# Substitutions in a nanobody against a Rhodoplanes elegans lysozyme inhibitor domain protein

The starting design was a 113-residue nanobody (VHH), modelled against the strands and adjoining loops of a C-type lysozyme inhibitor domain-containing protein from Rhodoplanes elegans. All structures and binding effects described here were computed, and none were measured.

Starting design: QVQLQESGGGLVQPGGSLRLSCAASGTISDIRPMGWYRQAPGKERELVASIFSGSKTYYAESVEGRFTISRDNVKNTLYLQMNSLKPEDTAMYYCRDYFSGSWGQGTQVTVSS

Target: MYITASAIVISLVVAAGAQEGQRLSCTGAMIEPTALAKTPQTIQVTVKSGNVSVDAGGKTTDARVVSNNTIQLKFEAGDLVGEYFHYTGQLFIIYPSGHLAQMTCSKK

Predicted structure:
């Protein structure tokens, strides 16, 4: 938690979403749509210039930020839709194949 | 914590329609990723449809074009409109809140002549 020198005006009231360069190290499971089988998964998410970079299994996907506020970071690409919830550290990504990444993240 | 209650299932003839509802209660404030799943007798539970906060949706291939997931955030209710029902759609249908991992109790849909 970092409060600027202007803490009186922007203490906890203006905690606006994920910051440029924010990295999320995420662990959890990839869940199959048909049989709900779970496979361990790690994902790295980096916020940059109005986008996020999603790195899963050595493959990097750039996604457009749809919303970035105090509650959640939402992003999408044609191939995926993701939502990260700041207070719980949870990340959900649904892929065009129907796979669901259900993750817990820590901030780096 | 979220409590989920499904309703709207029943017995219907092939080609018929049903609308499933999933009432969510507890401290639900906002748009959450949620989905509908189903489990036919002797089969694994499978994803039917998902909805994300931006009204972005996913559908299993077997139901695309026939089923529509939607949500009323004022009523905290998730819906599944099921049209052109087929015997293969017979299953127990469950809603799930992905945020909490909670499941509803399920509602039975039976499509039979």
């Amino acid at each position: 938690m970092y409060i600027t020198a202007s803490a009186i005006v922007i203490s906890l009231v203006v905690a606006a979403g994920a910051q440029e360069g924010q990295r999320l190290s995420c662990t959890g499971a990839m869940i199959e749509p048909t049989a709900l089988a779970k496979t361990p998964q790690t994902i790295q998410v980096t916020v940059k210039s109005g986008n996020v970079s999603v790195d899963a299994g050595g493959k990097t996907t750039d996604a457009r930020v749809v919303s970035n506020n105090t509650i959640q970071l939402k992003f999408e690409a044609g191939d995926l839709v993701g939502e990260y919830f700041h207070y719980t550290g949870q990340l959900f990504i649904i892929y065009p194949s129907g796979h669901l990444a259900q993750m817990t993240c820590s901030k780096k | 914590q979220v409590q989920l209650q499904e309703s709207g299932g029943g017995l219907v003839q092939p080609g018929g329609s049903l609308r499933l509802s999933c009432a969510a209660s507890g401290t639900i404030s906002d748009i959450r990723p949620m989905g509908w799943y189903r489990q036919a007798p002797g089969k694994e539970r499978e994803l039917v449809a998902s909805i994300f906060s931006g009204s972005k949706t996913y559908y299993a291939e077997s139901v695309e074009g026939r089923f529509t997931i939607s949500r009323d955030n004022v009523k905290n209710t998730l819906y599944l409109q099921m049209n052109s029902l087929k015997p293969e759609d017979t299953a127990m249908y469950y809603c799930r809140d992905y945020f909490s991992g909670s499941w509803g109790q399920g509602t039975q849909v039976t499509v039979s002549s």

Numbering is sequential along each chain and follows no antibody scheme. In CDR2, binder Phe52, Lys56 and Tyr58 covered the surface around target Val81 and Ile94, while binder Ser53 hydrogen bonded to target Lys74 and Glu83. Pro33 of CDR1, with Tyr98 and Phe99 of CDR3, lay over a hydrophobic patch formed by target Phe85, Phe92 and Leu100. The framework took part too, cradling the target segment from Pro33 to Leu36.

1. Glycine 54 to alanine with tyrosine 58 to asparagine sharply reduced predicted binding relative to the starting design, the first incumbent. In CDR2, Gly54 had made no lasting contact, whereas Tyr58 had rested on target Ile94, Ser97 and Gly98. The variant could not be placed reliably. Losing the ring may have uncovered that surface, or alanine may have strained the loop, but the two effects could not be separated.

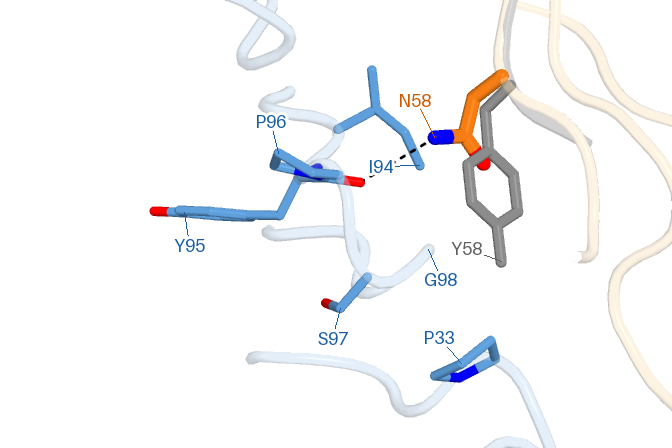
Tyrosine 58 to asparagine near target Ile94, Ser97 and Gly98, with the old side chain gray, the new one orange and target residues blue. These views use one predicted model apiece and draw its polar contacts as dashes; the discussion ignores those that don't recur across predictions.

2. My read on tyrosine 58 to phenylalanine was probably no real difference in predicted affinity. The new ring lay against target Ile94, Ser97 and Gly98 just as the old one had, so the hydroxyl appeared dispensable. The starting design remained the incumbent.

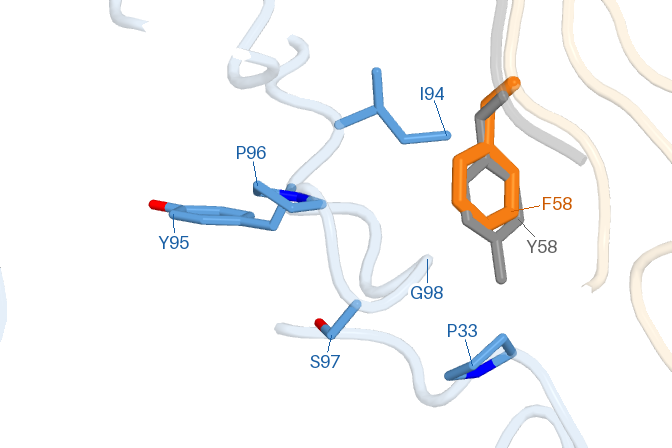
Tyrosine 58 to phenylalanine, with target Pro33 and Ile94 through Gly98.

3. With isoleucine 31 to leucine, in CDR1, predicted affinity went up. Isoleucine had only grazed target Gln72 and Phe85, whereas leucine settled against target Ile71. Branching one carbon farther from the backbone probably helped it reach this hydrophobic loop residue. Binder Ser53 also exchanged its packing against target Lys74 for a backbone hydrogen bond. This variant became the incumbent.

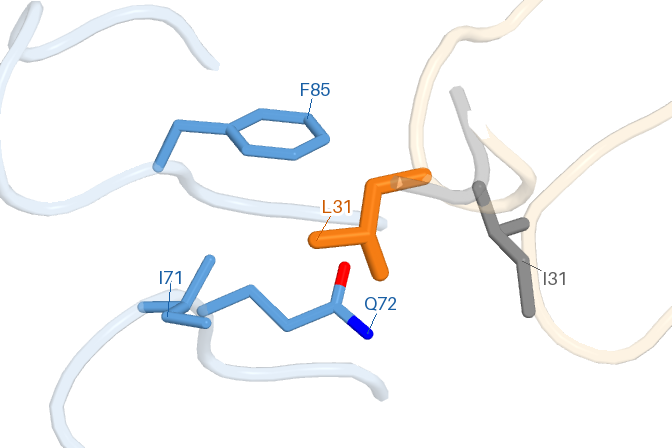
Isoleucine 31 to leucine, with target Ile71, Gln72 and Phe85.

4. Tyrosine 98 to histidine, in CDR3, was evaluated for its effect on binding, and the computed call was strongly unfavorable. Tyrosine had lain against target Phe92 and Leu100, and the variant had no dependable pose. A smaller, more polar ring was presumably a poor partner for those nonpolar side chains.

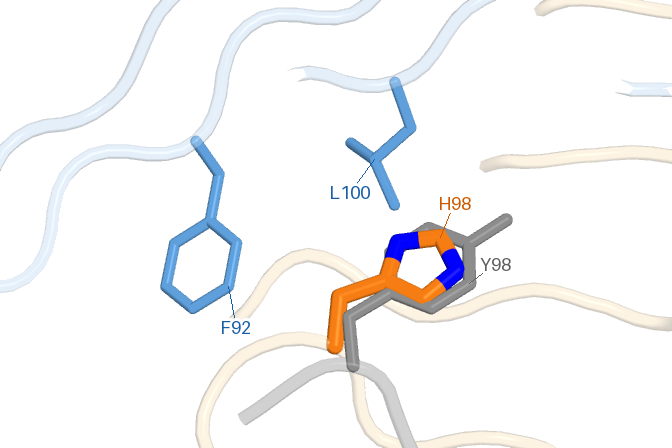
Tyrosine 98 to histidine, with target Phe92 and Leu100.

5. Leucine 31 to glycine was modelled next, and it appeared to impair binding. The packing against target Ile71 disappeared, leaving only glancing contact with target Gln72, Glu83 and Phe85. That supported the idea that reaching Ile71 mattered, though glycine may also have loosened CDR1. Leucine stayed.

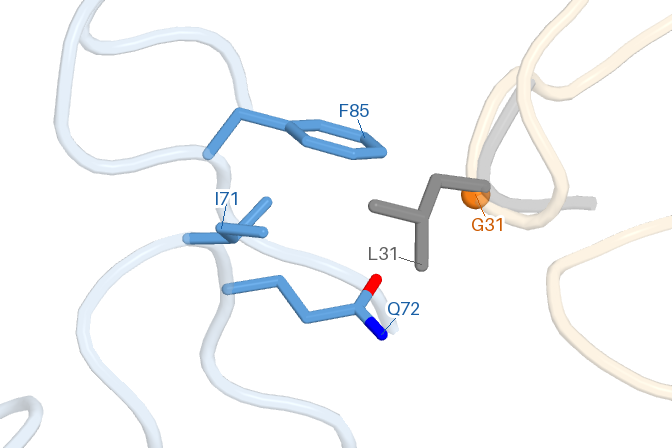
Leucine 31 to glycine, with target Ile71, Gln72 and Phe85.

6. Lysine 56 to asparagine with tyrosine 98 to glutamate greatly reduced predicted binding relative to the incumbent. The lysine had leaned on target Val81 and the tyrosine on target Phe92 and Leu100, but the new arrangement was too uncertain to read. I suspected the carboxylate, which would be costly to bury in a hydrophobic patch, although the asparagine could have contributed.

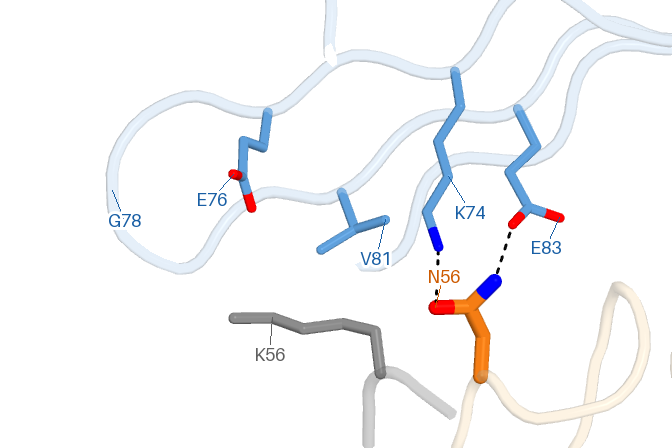
Lysine 56 to asparagine, with target Lys74, Glu76, Val81 and Glu83.

7. I read serine 50 to glutamine with lysine 56 to arginine, both in CDR2, as a large loss in predicted affinity. Glutamine pressed against target Ile94, which serine had only brushed, and arginine kept the contact with target Val81 while forming a salt bridge to target Glu76. Elsewhere, binder Tyr58 gained a hydrogen bond to the backbone of target Ser97 but left Ile94. Hydrogen bonds from binder Ser53 to target Gln72 and from binder Arg96 to target Gln102 were also lost. The larger side chains may have made their local contacts at the expense of the overall fit.

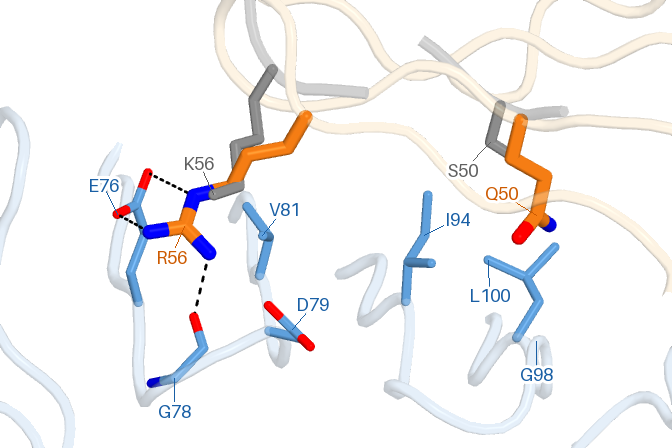
Lysine 56 to arginine and serine 50 to glutamine, with target Glu76, Val81 and Ile94.

8. With serine 50 to tyrosine alone, predicted affinity went down steeply. No trustworthy pose emerged. Since even serine came within touching distance of target Ile94, there was probably too little room for a ring, a reading that also fitted the glutamine in the previous variant.

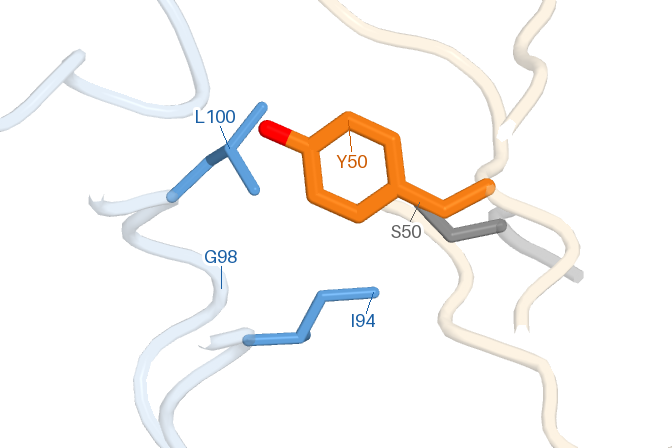
Serine 50 to tyrosine, with target Ile94, Gly98 and Leu100.

9. Proline 33 to glutamate and arginine 96 to histidine were evaluated together, and the call on predicted binding was strongly unfavorable. Binder Pro33 had sat against target Phe85 and Phe92. Arg96, in CDR3, had hydrogen bonded to target Gln102, despite the like charge of target Lys38 nearby. The variant found no convincing placement. Either a charge against the aromatic patch or the loss of arginine's reach could have been responsible.

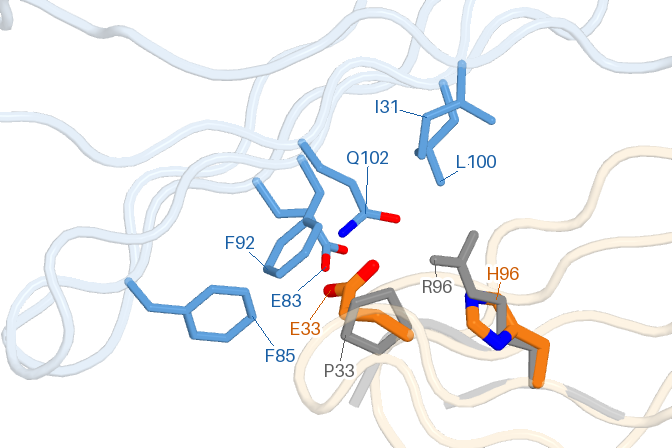
Proline 33 to glutamate and arginine 96 to histidine, laid onto the earlier design's pose, with target Phe85, Phe92 and Gln102.

10. Lysine 56 to aspartate was modelled with tyrosine 58 to phenylalanine, and the pair appeared to enhance binding. Aspartate stayed against target Val81 and formed a salt bridge with target Lys74, although it also lay near the negative charge of target Glu76. The ring at 58 kept target Ile94 and Gly98 and added Pro96 and Ser97, while binder Arg45 gained a main-chain hydrogen bond with target Ala35. Because phenylalanine alone had been neutral earlier, the charge reversal seemed the likelier cause. Both substitutions were carried forward.

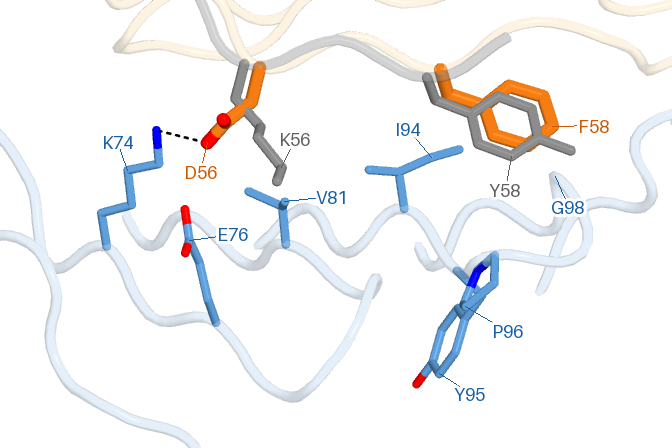
Tyrosine 58 to phenylalanine and lysine 56 to aspartate, with target Lys74, Glu76, Val81, Ile94 and Pro96.

11. Tyrosine 98 to histidine, made in the new incumbent, reduced predicted binding. The penalty was milder than before, and this time histidine could be seen against target Phe92 and Leu100, the same partners tyrosine had. Keeping those neighbors was evidently not enough, probably because imidazole offered them less hydrophobic surface. Tyrosine was retained.

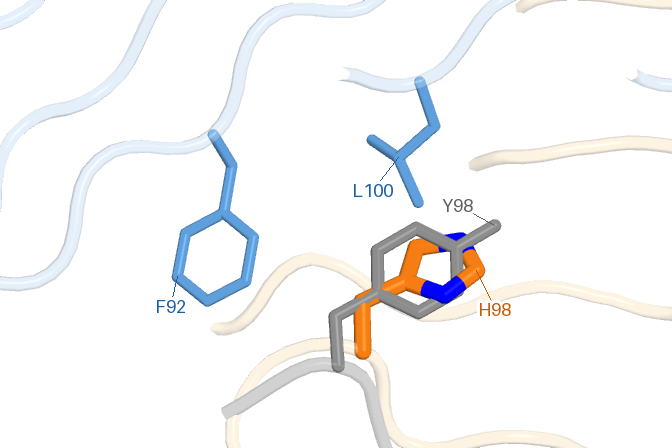
Tyrosine 98 to histidine beside target Phe92 and Leu100.

12. My read on phenylalanine 99 to tyrosine, in CDR3, was probably no real change in predicted affinity. Tyrosine preserved the packing against target Phe85 and Thr88 and the backbone hydrogen bond to target Gln90, but lost touch with target Phe92. The added hydroxyl brought no new hydrogen bond, and the incumbent stood.

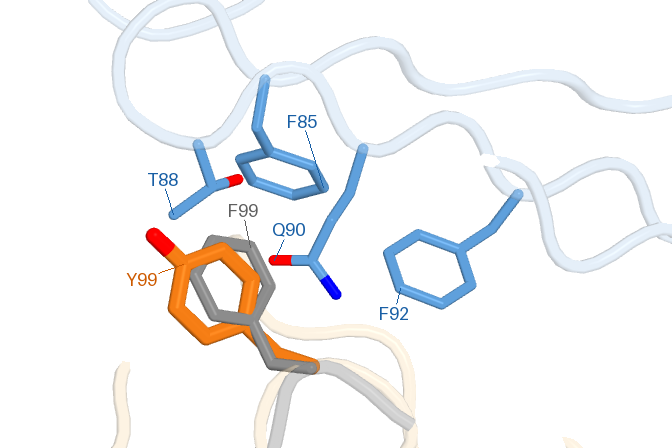
Phenylalanine 99 to tyrosine, with target Phe85, Thr88, Gln90 and Phe92.

13. With phenylalanine 58 back to tyrosine, predicted affinity stayed about the same. Either ring covered target Ile94, Pro96, Ser97 and Gly98. This reversion separated the substitutions of variant 10: the gain survived without phenylalanine, which pointed to binder Asp56 as its source. The incumbent kept Phe58.

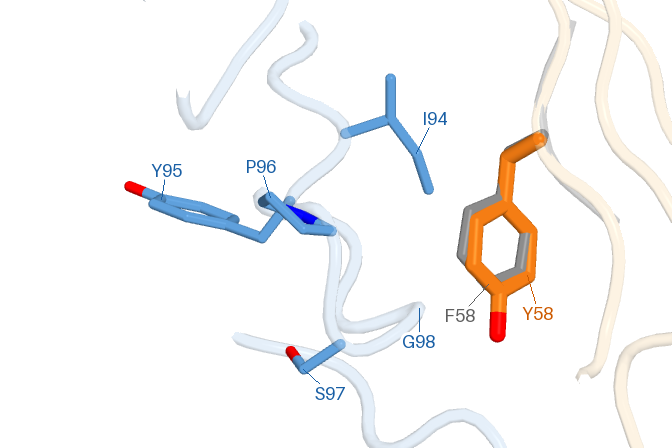
Phenylalanine 58 to tyrosine, with target Ile94 through Gly98.

14. Leucine 31 to phenylalanine was evaluated for its effect on binding, and the computed call was neutral. The ring maintained contact with target Ile71 and extended it to target Gln72. Once a hydrophobic side chain reached Ile71, further bulk seemed to add little, and leucine remained.

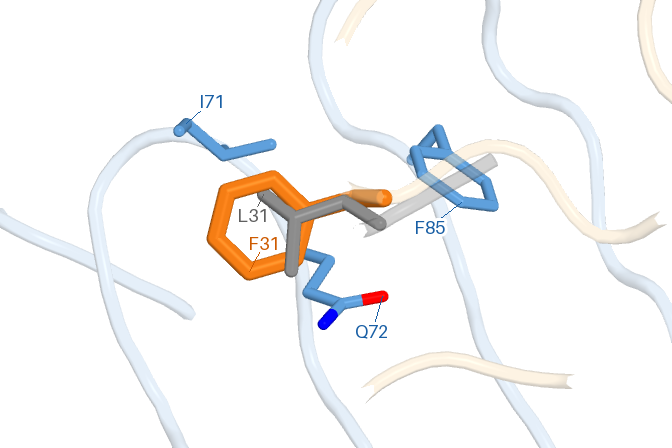
Leucine 31 to phenylalanine, with target Ile71, Gln72 and Phe85.

15. Phenylalanine 99 to isoleucine was modelled, and it appeared to enhance binding. Isoleucine held on to target Phe85 and Phe92 and to the backbone hydrogen bond with target Gln90. It gave up target Thr88, and binder Glu46 drew away from target Thr34. The contacts alone did not explain the gain, though a compact, branched side chain may have nested better against the target's rings. This variant became the incumbent.

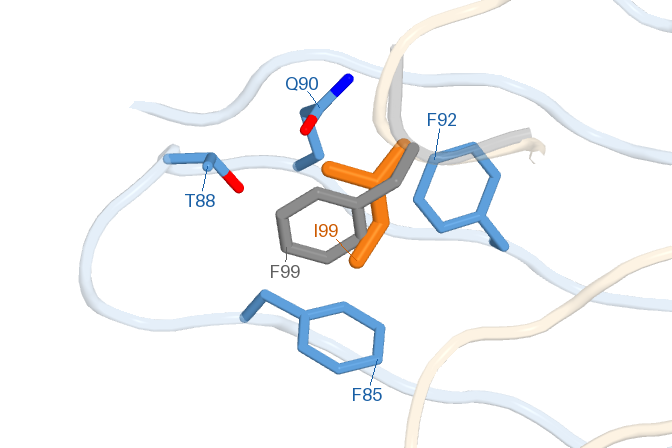
Phenylalanine 99 to isoleucine, with target Phe85, Thr88, Gln90 and Phe92.

16. Serine 53 to asparagine, in CDR2, severely reduced predicted binding relative to the incumbent. Serine had hydrogen bonded to target Gln72, Lys74 and Glu83, with backbone bonds to Lys74 and Glu83 as well. Asparagine kept only the backbone bond to Glu83 and merely rested against Lys74. Binder Asp56 also came off target Val81, and binder Arg45 lost its main-chain bond with target Ala35. The longer amide probably could not fit where the hydroxyl had, and the disturbance seemed to spread across the interface.

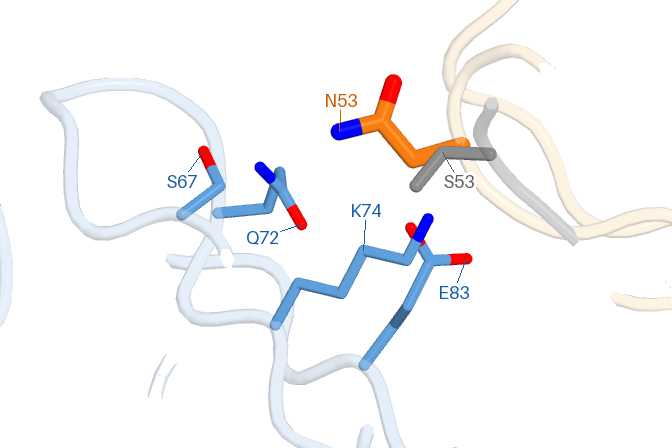
Serine 53 to asparagine, with target Gln72, Lys74 and Glu83.

The best design overall was variant 15, which carried isoleucine 31 to leucine, lysine 56 to aspartate, tyrosine 58 to phenylalanine and phenylalanine 99 to isoleucine. Its predicted binding was far better than that of the starting design, and its interface was modelled with confidence.

Final design: QVQLQESGGGLVQPGGSLRLSCAASGTISDLRPMGWYRQAPGKERELVASIFSGSDTFYAESVEGRFTISRDNVKNTLYLQMNSLKPEDTAMYYCRDYISGSWGQGTQVTVSS

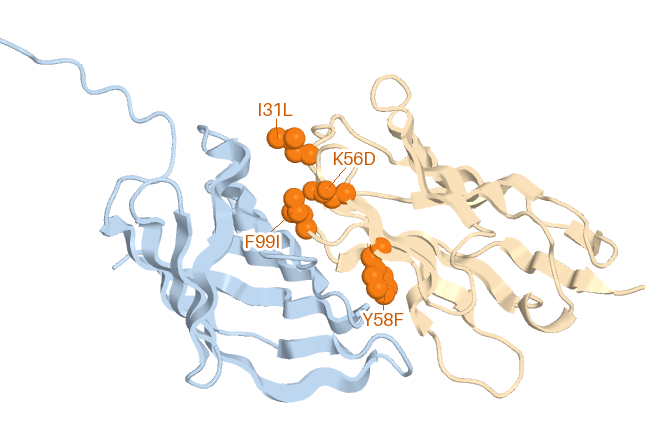
The whole final complex, with the target pale blue, the binder pale orange and the side chains that differ from the start as orange spheres.

Taken together, the predictions favored hydrophobic cover for target Phe85, Phe92 and Leu100, supplied by binder Pro33, Tyr98 and Ile99. Tyrosine did better than histidine at 98, while isoleucine was preferred to an aromatic ring at 99. Binder position 31 wanted a hydrophobic side chain able to reach target Ile71, either leucine or phenylalanine, and position 58 accepted phenylalanine or tyrosine over target Ile94. On the polar side, the predictions favored a small hydroxyl at binder position 53, among target Gln72, Lys74 and Glu83, and an aspartate at binder position 56 to pair with that same lysine. Binder Phe52 and the framework contacts around target Leu36 were present at both start and finish, but those residues were never varied.

The changes to avoid, on these predictions, were extra bulk at binder position 50, an amide at 53, a more polar ring at 98 and removal of the side chain at 31. Glutamate at 33 or 98 and asparagine at 58 also looked risky, though each was seen only alongside another substitution.